# Nanobody mutations against a Thermaerobacter death-on-curing family protein

Target, a death-on-curing family protein from Thermaerobacter: MNLTPAQILYLHELALEFGGGTPGILDPGRIEAAIARALQTAAGQPAYPSPFQRAAACAHSLARSHPFADANKRTAFLVLGLWLAAEGYLLDPPPHEAVQAMERVATGRWNEHELAHWAERWARRRPS

Starting nanobody, numbered sequentially: QVQLVESGGGLVQAGGSLRLSCAVSGRTSNIIYMGWFRQAPGKEREFVATIVRSRSFTLYADSVKGRFTISRDTAKNMVFLQMNSLKIEDTALYYCAVTVAIESDDDDMIASRGYWGQGTQVTVSS

A model of the two together, with the target as the first chain:
């Protein structure tokens, strides 16, 4: 499953609707780069073979590269959730876990693999 | 809180059509996306379709593209899955699901919560 730049832009609009902030795109190329990172191959193999790793690579890139004027963390979180939903999972963390995870990503304390492991912990394939 | 009730499942011959409905009740103003998943016996639950904010954009599993259509009636808090040209491999328990935005302690963030319905059976015979 691949999100498009247009779909990520729409999720950014939703992020502003839910939490406020200043609209604006600082660098649209960073949106494309985030998607490309998730789908990257190395030596003929996917760099991110699991759906959690792909979703996390994209979200991590958005949160770190700041393509938007505002709501970069919120947009990254929405992208993570929608990517996993399209892979058959509902990401359902407690609110404080979502805040801490995205803060760790945004401040450089977590890489994409740490975000992927976190996402796998909180993703549900079946009703709990 | 959000509750989901699916309906519209049943037995249908291959090539036929069914329309699934999902009634959503409770606090619905913060819905981020809604969707349908399905689970055949002995298989993992799989994605079928999702709709993000009314009809702004939709995503479909490759196996159902061109045959299934997801739609939403926001005024009635309903989500629909129109299933055309049904195949035997479409036989499954179909679940409605929603993800809603919820408040967090950080003004720069939102949190989310997922809800599932109980499922409605679709059986496609030859």
């Amino acid at each position: 499953m691949n999100l498009t730049p247009a779909q990520i832009l729409y999720l950014h609009e939703l992020a502003l609707e839910f939490g406020g902030g200043t609209p604006g795109i600082l660098d649209p190329g960073r949106i494309e780069a985030a998607i490309a990172r998730a789908l990257q191959t190395a030596a003929g193999q996917p760099a991110y073979p699991s759906p959690f790793q792909r979703a996390a690579a994209c979200a991590h890139s958005l949160a770190r590269s700041h393509p938007f004027a505002d709501a970069n963390k919120r947009t990254a979180f929405l992208v993570l959730g929608l990517w996993l939903a399209a892979e058959g999972y509902l990401l359902d963390p407690p609110p404080h876990e979502a805040v801490q995870a995205m803060e760790r990503v945004a401040t450089g304390r977590w890489n994409e693999h740490e975000l992927a492991h976190w996402a796998e912990r909180w993703a549900r394939r079946r009703p709990s | 809180q959000v509750q989901l009730v699916e309906s519209g499942g049943g037995l249908v011959q291959a090539g036929g059509s069914l329309r699934l409905s999902c009634a959503v009740s409770g606090r619905t103003s913060n819905i981020i996306y809604m969707g349908w998943f399905r689970q055949a016996p002995g298989k993992e639950r799989e994605f079928v379709a999702t709709i993000v904010r009314s009809r702004s954009f939709t995503l479909y599993a490759d196996s159902v593209k061109g045959r299934f259509t997801i739609s939403r009636d926001t005024a009635k808090n309903m989500v629909f899955l129109q299933m055309n040209s049904l195949k035997i491999e479409d036989t499954a328990l179909y679940y409605c699901a929603v993800t809603v935005a919820i408040e967090s302690d950080d003004d720069d963030m939102i949190a989310s919560r997922g809800y599932w319905g109980q499922g409605t059976q679709v059986t496609v015979s030859s």

All structures and binding effects here are model predictions, so experiments might show something different.

## Round 1

Does G114K make the starting nanobody, the first incumbent, stickier to the target?

No, it is predicted to be far less sticky. Binder Gly114, in CDR3, hydrogen-bonds through its backbone to target Asp92. Lysine gives this up, instead touching target Leu90 and bonding to the Leu91 backbone. Binder Tyr33 also loses its bond to target Gly81, suggesting that the long, charged side chain unsettles the fit.

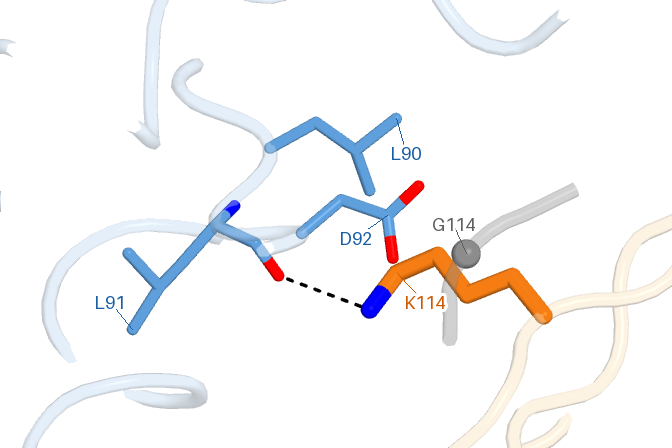
G114K, with the old side chain gray, the new one orange, and target Leu90, Leu91 and Asp92 blue. In every panel, a dashed line is a polar contact in that particular model; a bond that most other predictions lack is treated as absent in the text.

## Round 2

What does D107Q/G114Y/Y115F do to binding?

Nothing notable; predicted binding holds steady and the incumbent stays. Binder Tyr114 lies against target Leu90 and Leu91 while keeping the backbone bond to Asp92, so bulk alone probably does not explain lysine's effect. Binder positions 107 and 115 have little contact before or after.

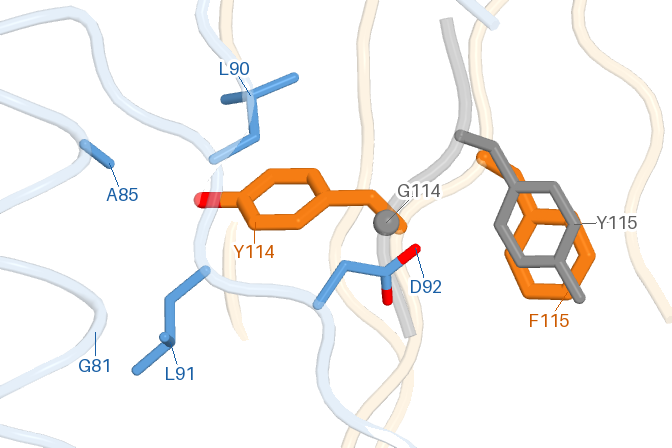
G114Y and Y115F with target Leu90, Leu91 and Asp92.

## Round 3

True or false: A101N/D107N/Y115E would boost affinity?

False; computed affinity goes down. These CDR3 positions keep much the same contacts, with 101 still against target Phe18. Nearby, however, binder Asp106 loses its salt bridge to target Lys73, and binder Asp108 its backbone bond to target Arg74. The cost may be indirect, and no single mutation can be blamed.

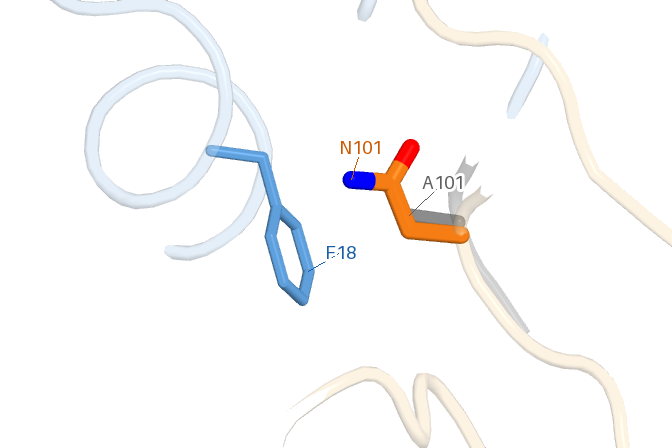
A101N beside target Phe18.

## Round 4

Should I32F/V52M/R53N go into affinity maturation?

No; it is predicted to undermine binding severely. In CDR1, Phe32 leaves target Phe18 for Leu11 and Leu14. In CDR2, Met52 loses target Leu82, while Asn53 loses target Leu14 and the Glu17 salt bridge. Framework contacts with target Arg125 also suffer, so the larger residues at 32 and 52 may shift the whole nanobody.

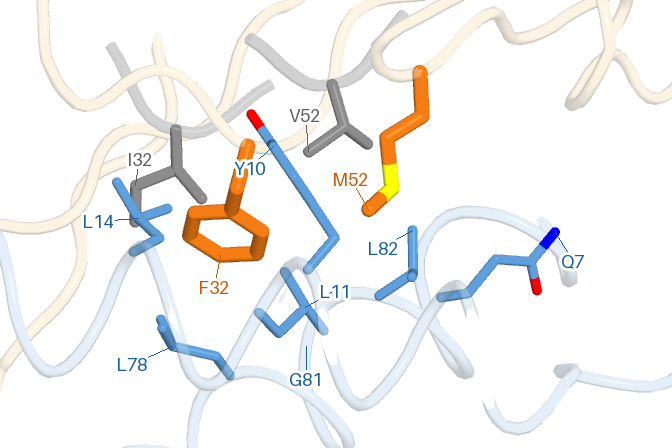
I32F and V52M among target Tyr10, Leu11, Leu14, Leu78 and Leu82.

## Round 5

What is the net effect on binding when the incumbent acquires D108S?

No net effect is predicted, and the mutation is not kept. Binder Ser108 preserves the backbone bond to target Arg74 and adds a hydrogen bond to Lys73, which loses its salt bridge with binder Asp106. One polar interaction plausibly offsets the other.

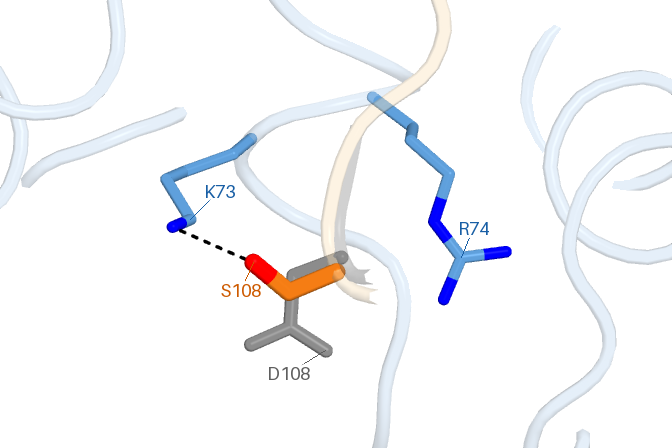
D108S with target Lys73 and Arg74.

## Round 6

Does M109E make this binder stickier?

No, the modelled binder is less sticky. Its Met109 nestles among target Lys73, Phe77, Ala98, Val99 and Met102. Glutamate takes over the Lys73 salt bridge from binder Asp106, but abandons target Phe77, Ala98 and Met102 and approaches the negative Glu103. Charge appears a poor substitute for hydrophobic contact here.

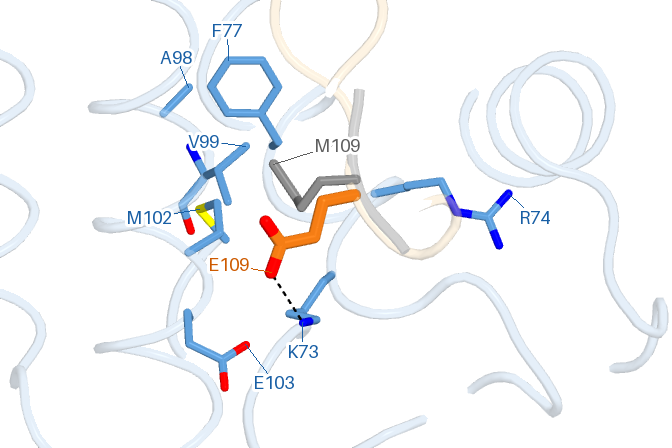
M109E among target Lys73, Phe77, Val99, Met102 and Glu103.

## Round 7

What does D108L do to binding?

It weakens predicted binding. Binder Leu108 only grazes target Arg74, without the backbone bond. Binder Asp106 also loses its bridge to target Lys73, and binder Ile110 its contact with target Leu78. Since serine is tolerated, this spot beside positive charges seems to prefer a polar residue.

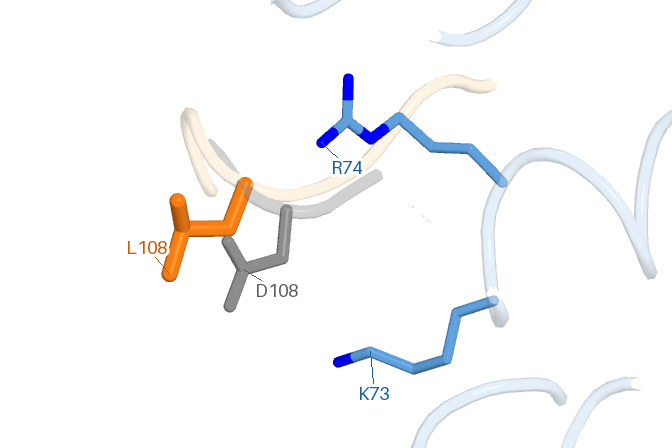
D108L with target Lys73 and Arg74.

## Round 8

True or false: R53Q/D107S/S112T would raise affinity?

False; computed affinity stays level and the incumbent remains. Binder Gln53 loses the salt bridge to target Glu17, but keeps Leu14 and hydrogen-bonds to Tyr10. Binder Thr112 meets target Phe77 as serine does, and position 107 stays peripheral. Binder Asp108 loses its backbone bond to target Arg74, so neither that bond nor the bridge looks indispensable.

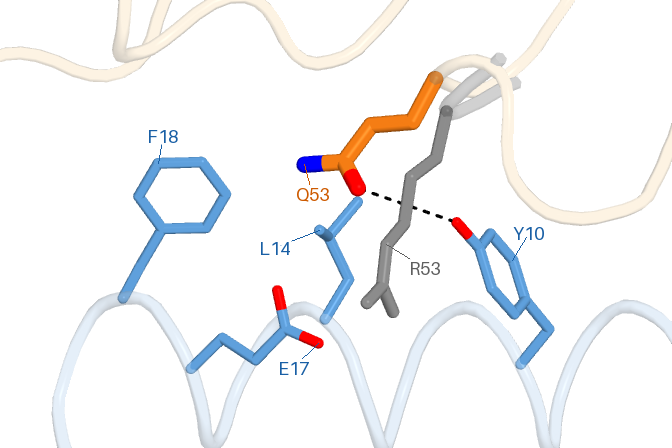
R53Q with target Tyr10, Leu14, Glu17 and Phe18.

## Round 9

Does T99V belong in affinity maturation?

Yes; it is predicted to boost binding, and the variant becomes the incumbent. Binder Thr99, in CDR3, only brushes target Leu90, whereas valine rests against it. Swapping a hydroxyl for a methyl preserves the branched shape and probably gives the leucine a better nonpolar partner.

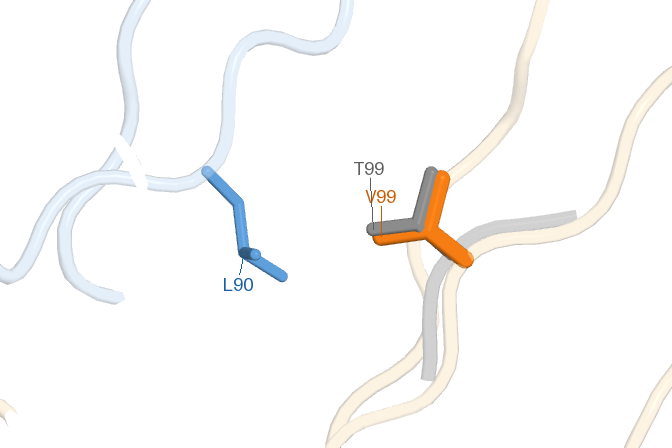
T99V beside target Leu90.

## Round 10

What is the net effect of adding T50D/S54D/S112D?

A large net loss in predicted binding. Binder Asp112 presses against target Phe77 and sits near the like-charged Asp92. In CDR2, Asp50 and Asp54 make only glancing contacts, near target Leu82 and Tyr10 respectively. Repulsion and the cost of drawing unpaired charges out of water are plausible causes, though the mutations' shares cannot be separated.

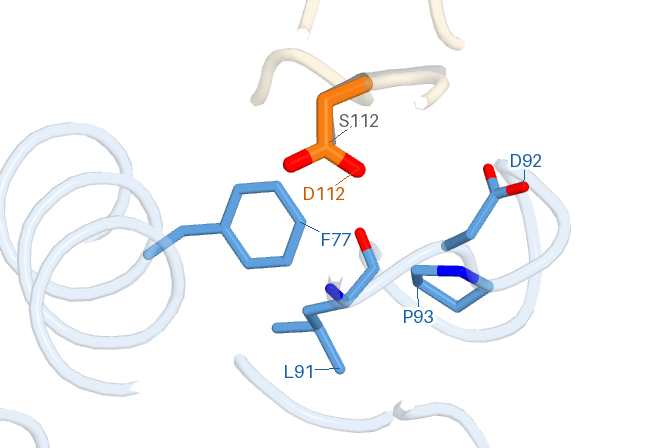
S112D with target Phe77, Leu91, Asp92 and Pro93.

## Round 11

Does T50R/L59F/S112V make the incumbent stickier?

No, it is computed to be much less sticky. Binder Arg50 leans on target Leu82 and Ala85, binder Phe59 leaves target Leu82 for Leu3 and Gln7, and binder Val112 meets target Phe77. Meanwhile binder Ile32, Phe37 and Arg53 lose hold of target Leu78, Ala85 and Phe18, respectively. The enlarged CDR2 residues may crowd this nonpolar surface.

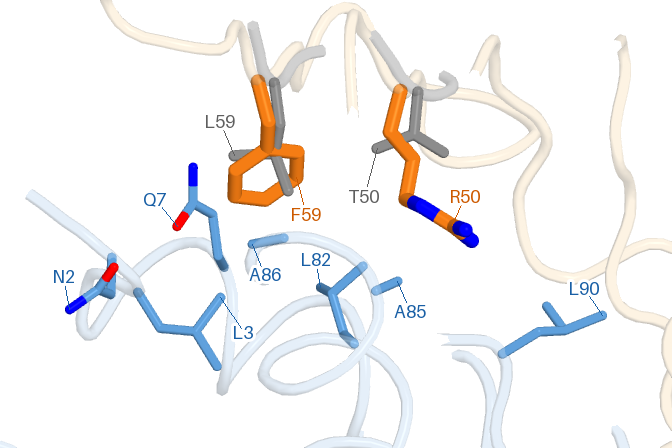
L59F and T50R with target Leu3, Gln7, Leu82 and Ala85.

## Round 12

What does V99F/D108S/M109W do to binding?

It greatly weakens modelled binding. Binder Trp109 leaves the target patch around Phe77, Val99 and Met102 for Phe18, Gly19 and Arg74. Binder Ser108 has no stable contact, while binder Phe99 still touches target Leu90. Tryptophan may be too large for methionine's site, although it is not tested alone.

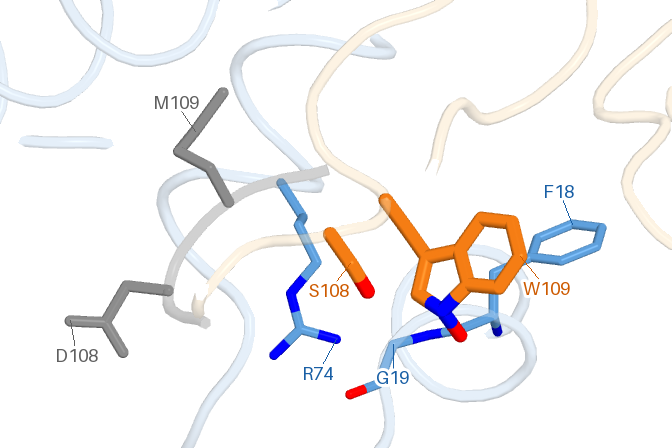
M109W and D108S with target Phe18, Gly19 and Arg74, the old binder laid onto the new pose.

## Round 13

True or false: G114A would boost affinity?

True, predicted affinity goes up, and G114A joins T99V in the incumbent. Binder Ala114 retains the backbone bond to target Asp92 and adds close contact with both Leu90 and Asp92. A methyl group seems to fill spare room without disturbing the bond that lysine loses.

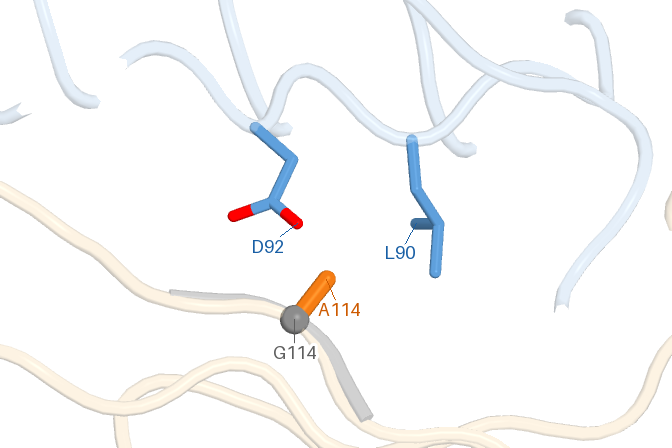
G114A with target Leu90 and Asp92.

## Round 14

Should R53I/L59S/D108N go into affinity maturation?

No; it is expected to undermine binding badly. Binder Ile53 loses arginine's contacts with target Leu14, Glu17 and Phe18. Binder Ser59 no longer reaches target Leu82, and binder Phe57 lets go of it too. Binder Asn108 keeps the backbone bond to target Arg74, which points toward the CDR2 mutations without isolating either.

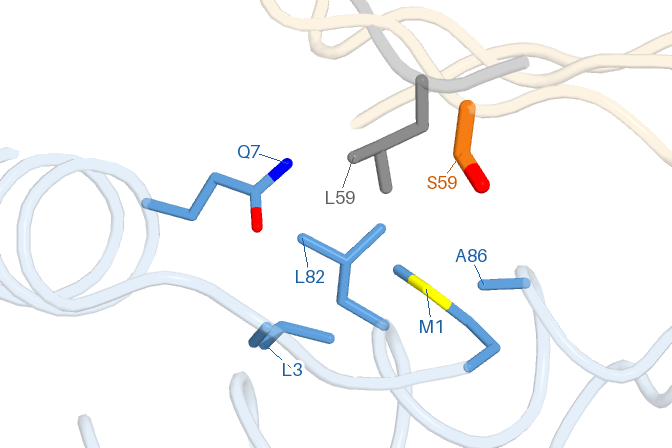
L59S with target Met1, Leu82 and Ala86.

## Round 15

What is the net effect of giving the incumbent D106Y/M109F/S112I?

No net change in computed binding, so the incumbent stays. Binder Tyr106 trades the salt bridge to target Lys73 and the unfavorable proximity of Glu103 for contact with Pro95 and His96. Binder Phe109 occupies methionine's hydrophobic patch, and binder Ile112 meets target Phe77 and Pro93. Gains and losses apparently balance.

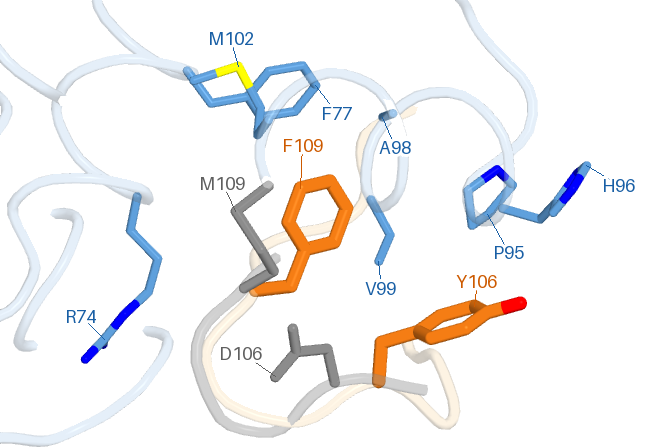
M109F and D106Y with target Phe77, Pro95, His96, Val99 and Met102.

## Round 16

Does N30S make this binder stickier?

No, it is predicted to be about equally sticky, and the mutation is dropped. Asparagine and serine at this CDR1 position both merely skim target Phe18, leaving little to gain or lose.

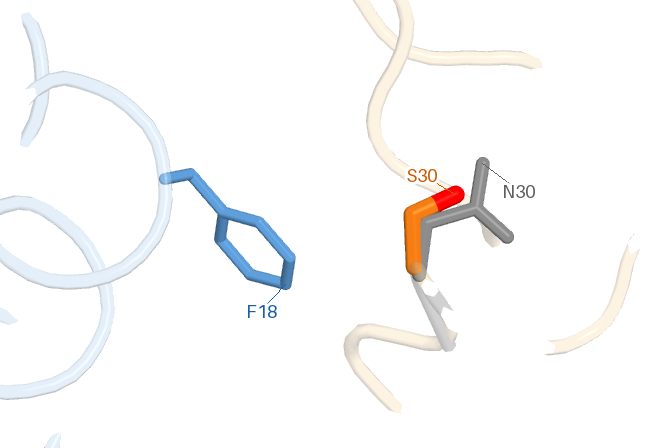
N30S beside target Phe18.

## Round 17

What does I32L/S56G/S112T do to binding?

It strengthens predicted binding, and all three mutations are kept. Binder Thr112 settles against target Phe77, which the incumbent's serine only brushes, while binder Ile102 and Met109 gain target Pro95 and Ala98, respectively. Binder Leu32 keeps target Phe18 but loses Leu78, and binder Gly56 remains marginal. A better-seated CDR3 could explain the gain, but S112T also appears in the neutral round 8 and cannot take sole credit.

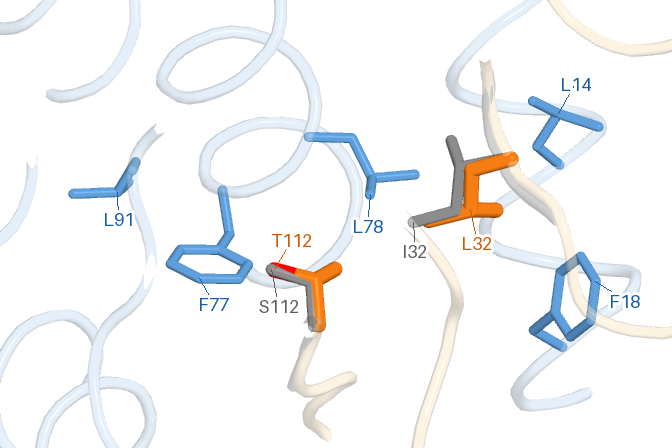
S112T and I32L with target Phe18, Phe77 and Leu78.

## What this target wants from a binder

The best design carries I32L/S56G/T99V/S112T/G114A and is predicted to bind far better than the starting nanobody.

Its sequence: QVQLVESGGGLVQAGGSLRLSCAVSGRTSNILYMGWFRQAPGKEREFVATIVRSRGFTLYADSVKGRFTISRDTAKNMVFLQMNSLKIEDTALYYCAVVVAIESDDDDMIATRAYWGQGTQVTVSS

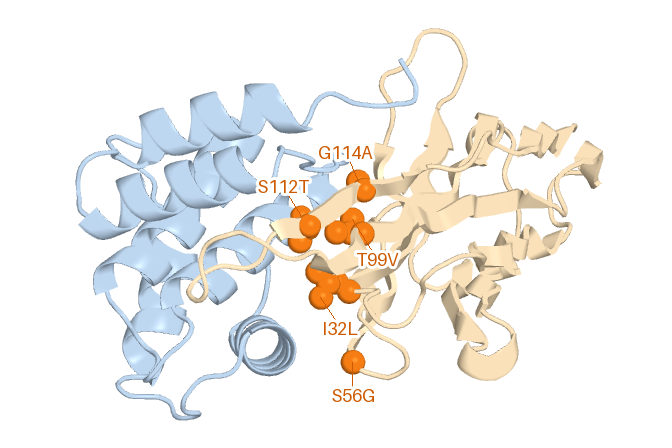
The final complex, with the target pale blue, the binder pale orange and side chains that differ from the start as orange spheres.

The predictions favor modest adjustments to a largely hydrophobic interface. Around target Leu90, which framework Phe37 and Trp116 already touch, they favor valine at binder position 99 and alanine at 114, with its backbone bond to target Asp92 intact. Near target Phe77, binder position 109 suits methionine, or possibly phenylalanine, and 112 accommodates threonine. Binder position 108 is best kept polar.

Elsewhere, the favored design covers target Phe18 with binder Leu32 and Ile110, and target Leu82 with binder Tyr33, Val52, Phe57 and Leu59. Binder position 53 appears to suit a long polar side chain, arginine or glutamine, that reaches target Leu14.

In the binder, the predictions disfavor lysine at 114, glutamate at 109 and leucine at 108. Less certainly, because the mutations come in groups, they argue against charge at 50 or 112, tryptophan at 109, and replacements that pull CDR2 away from target Leu82.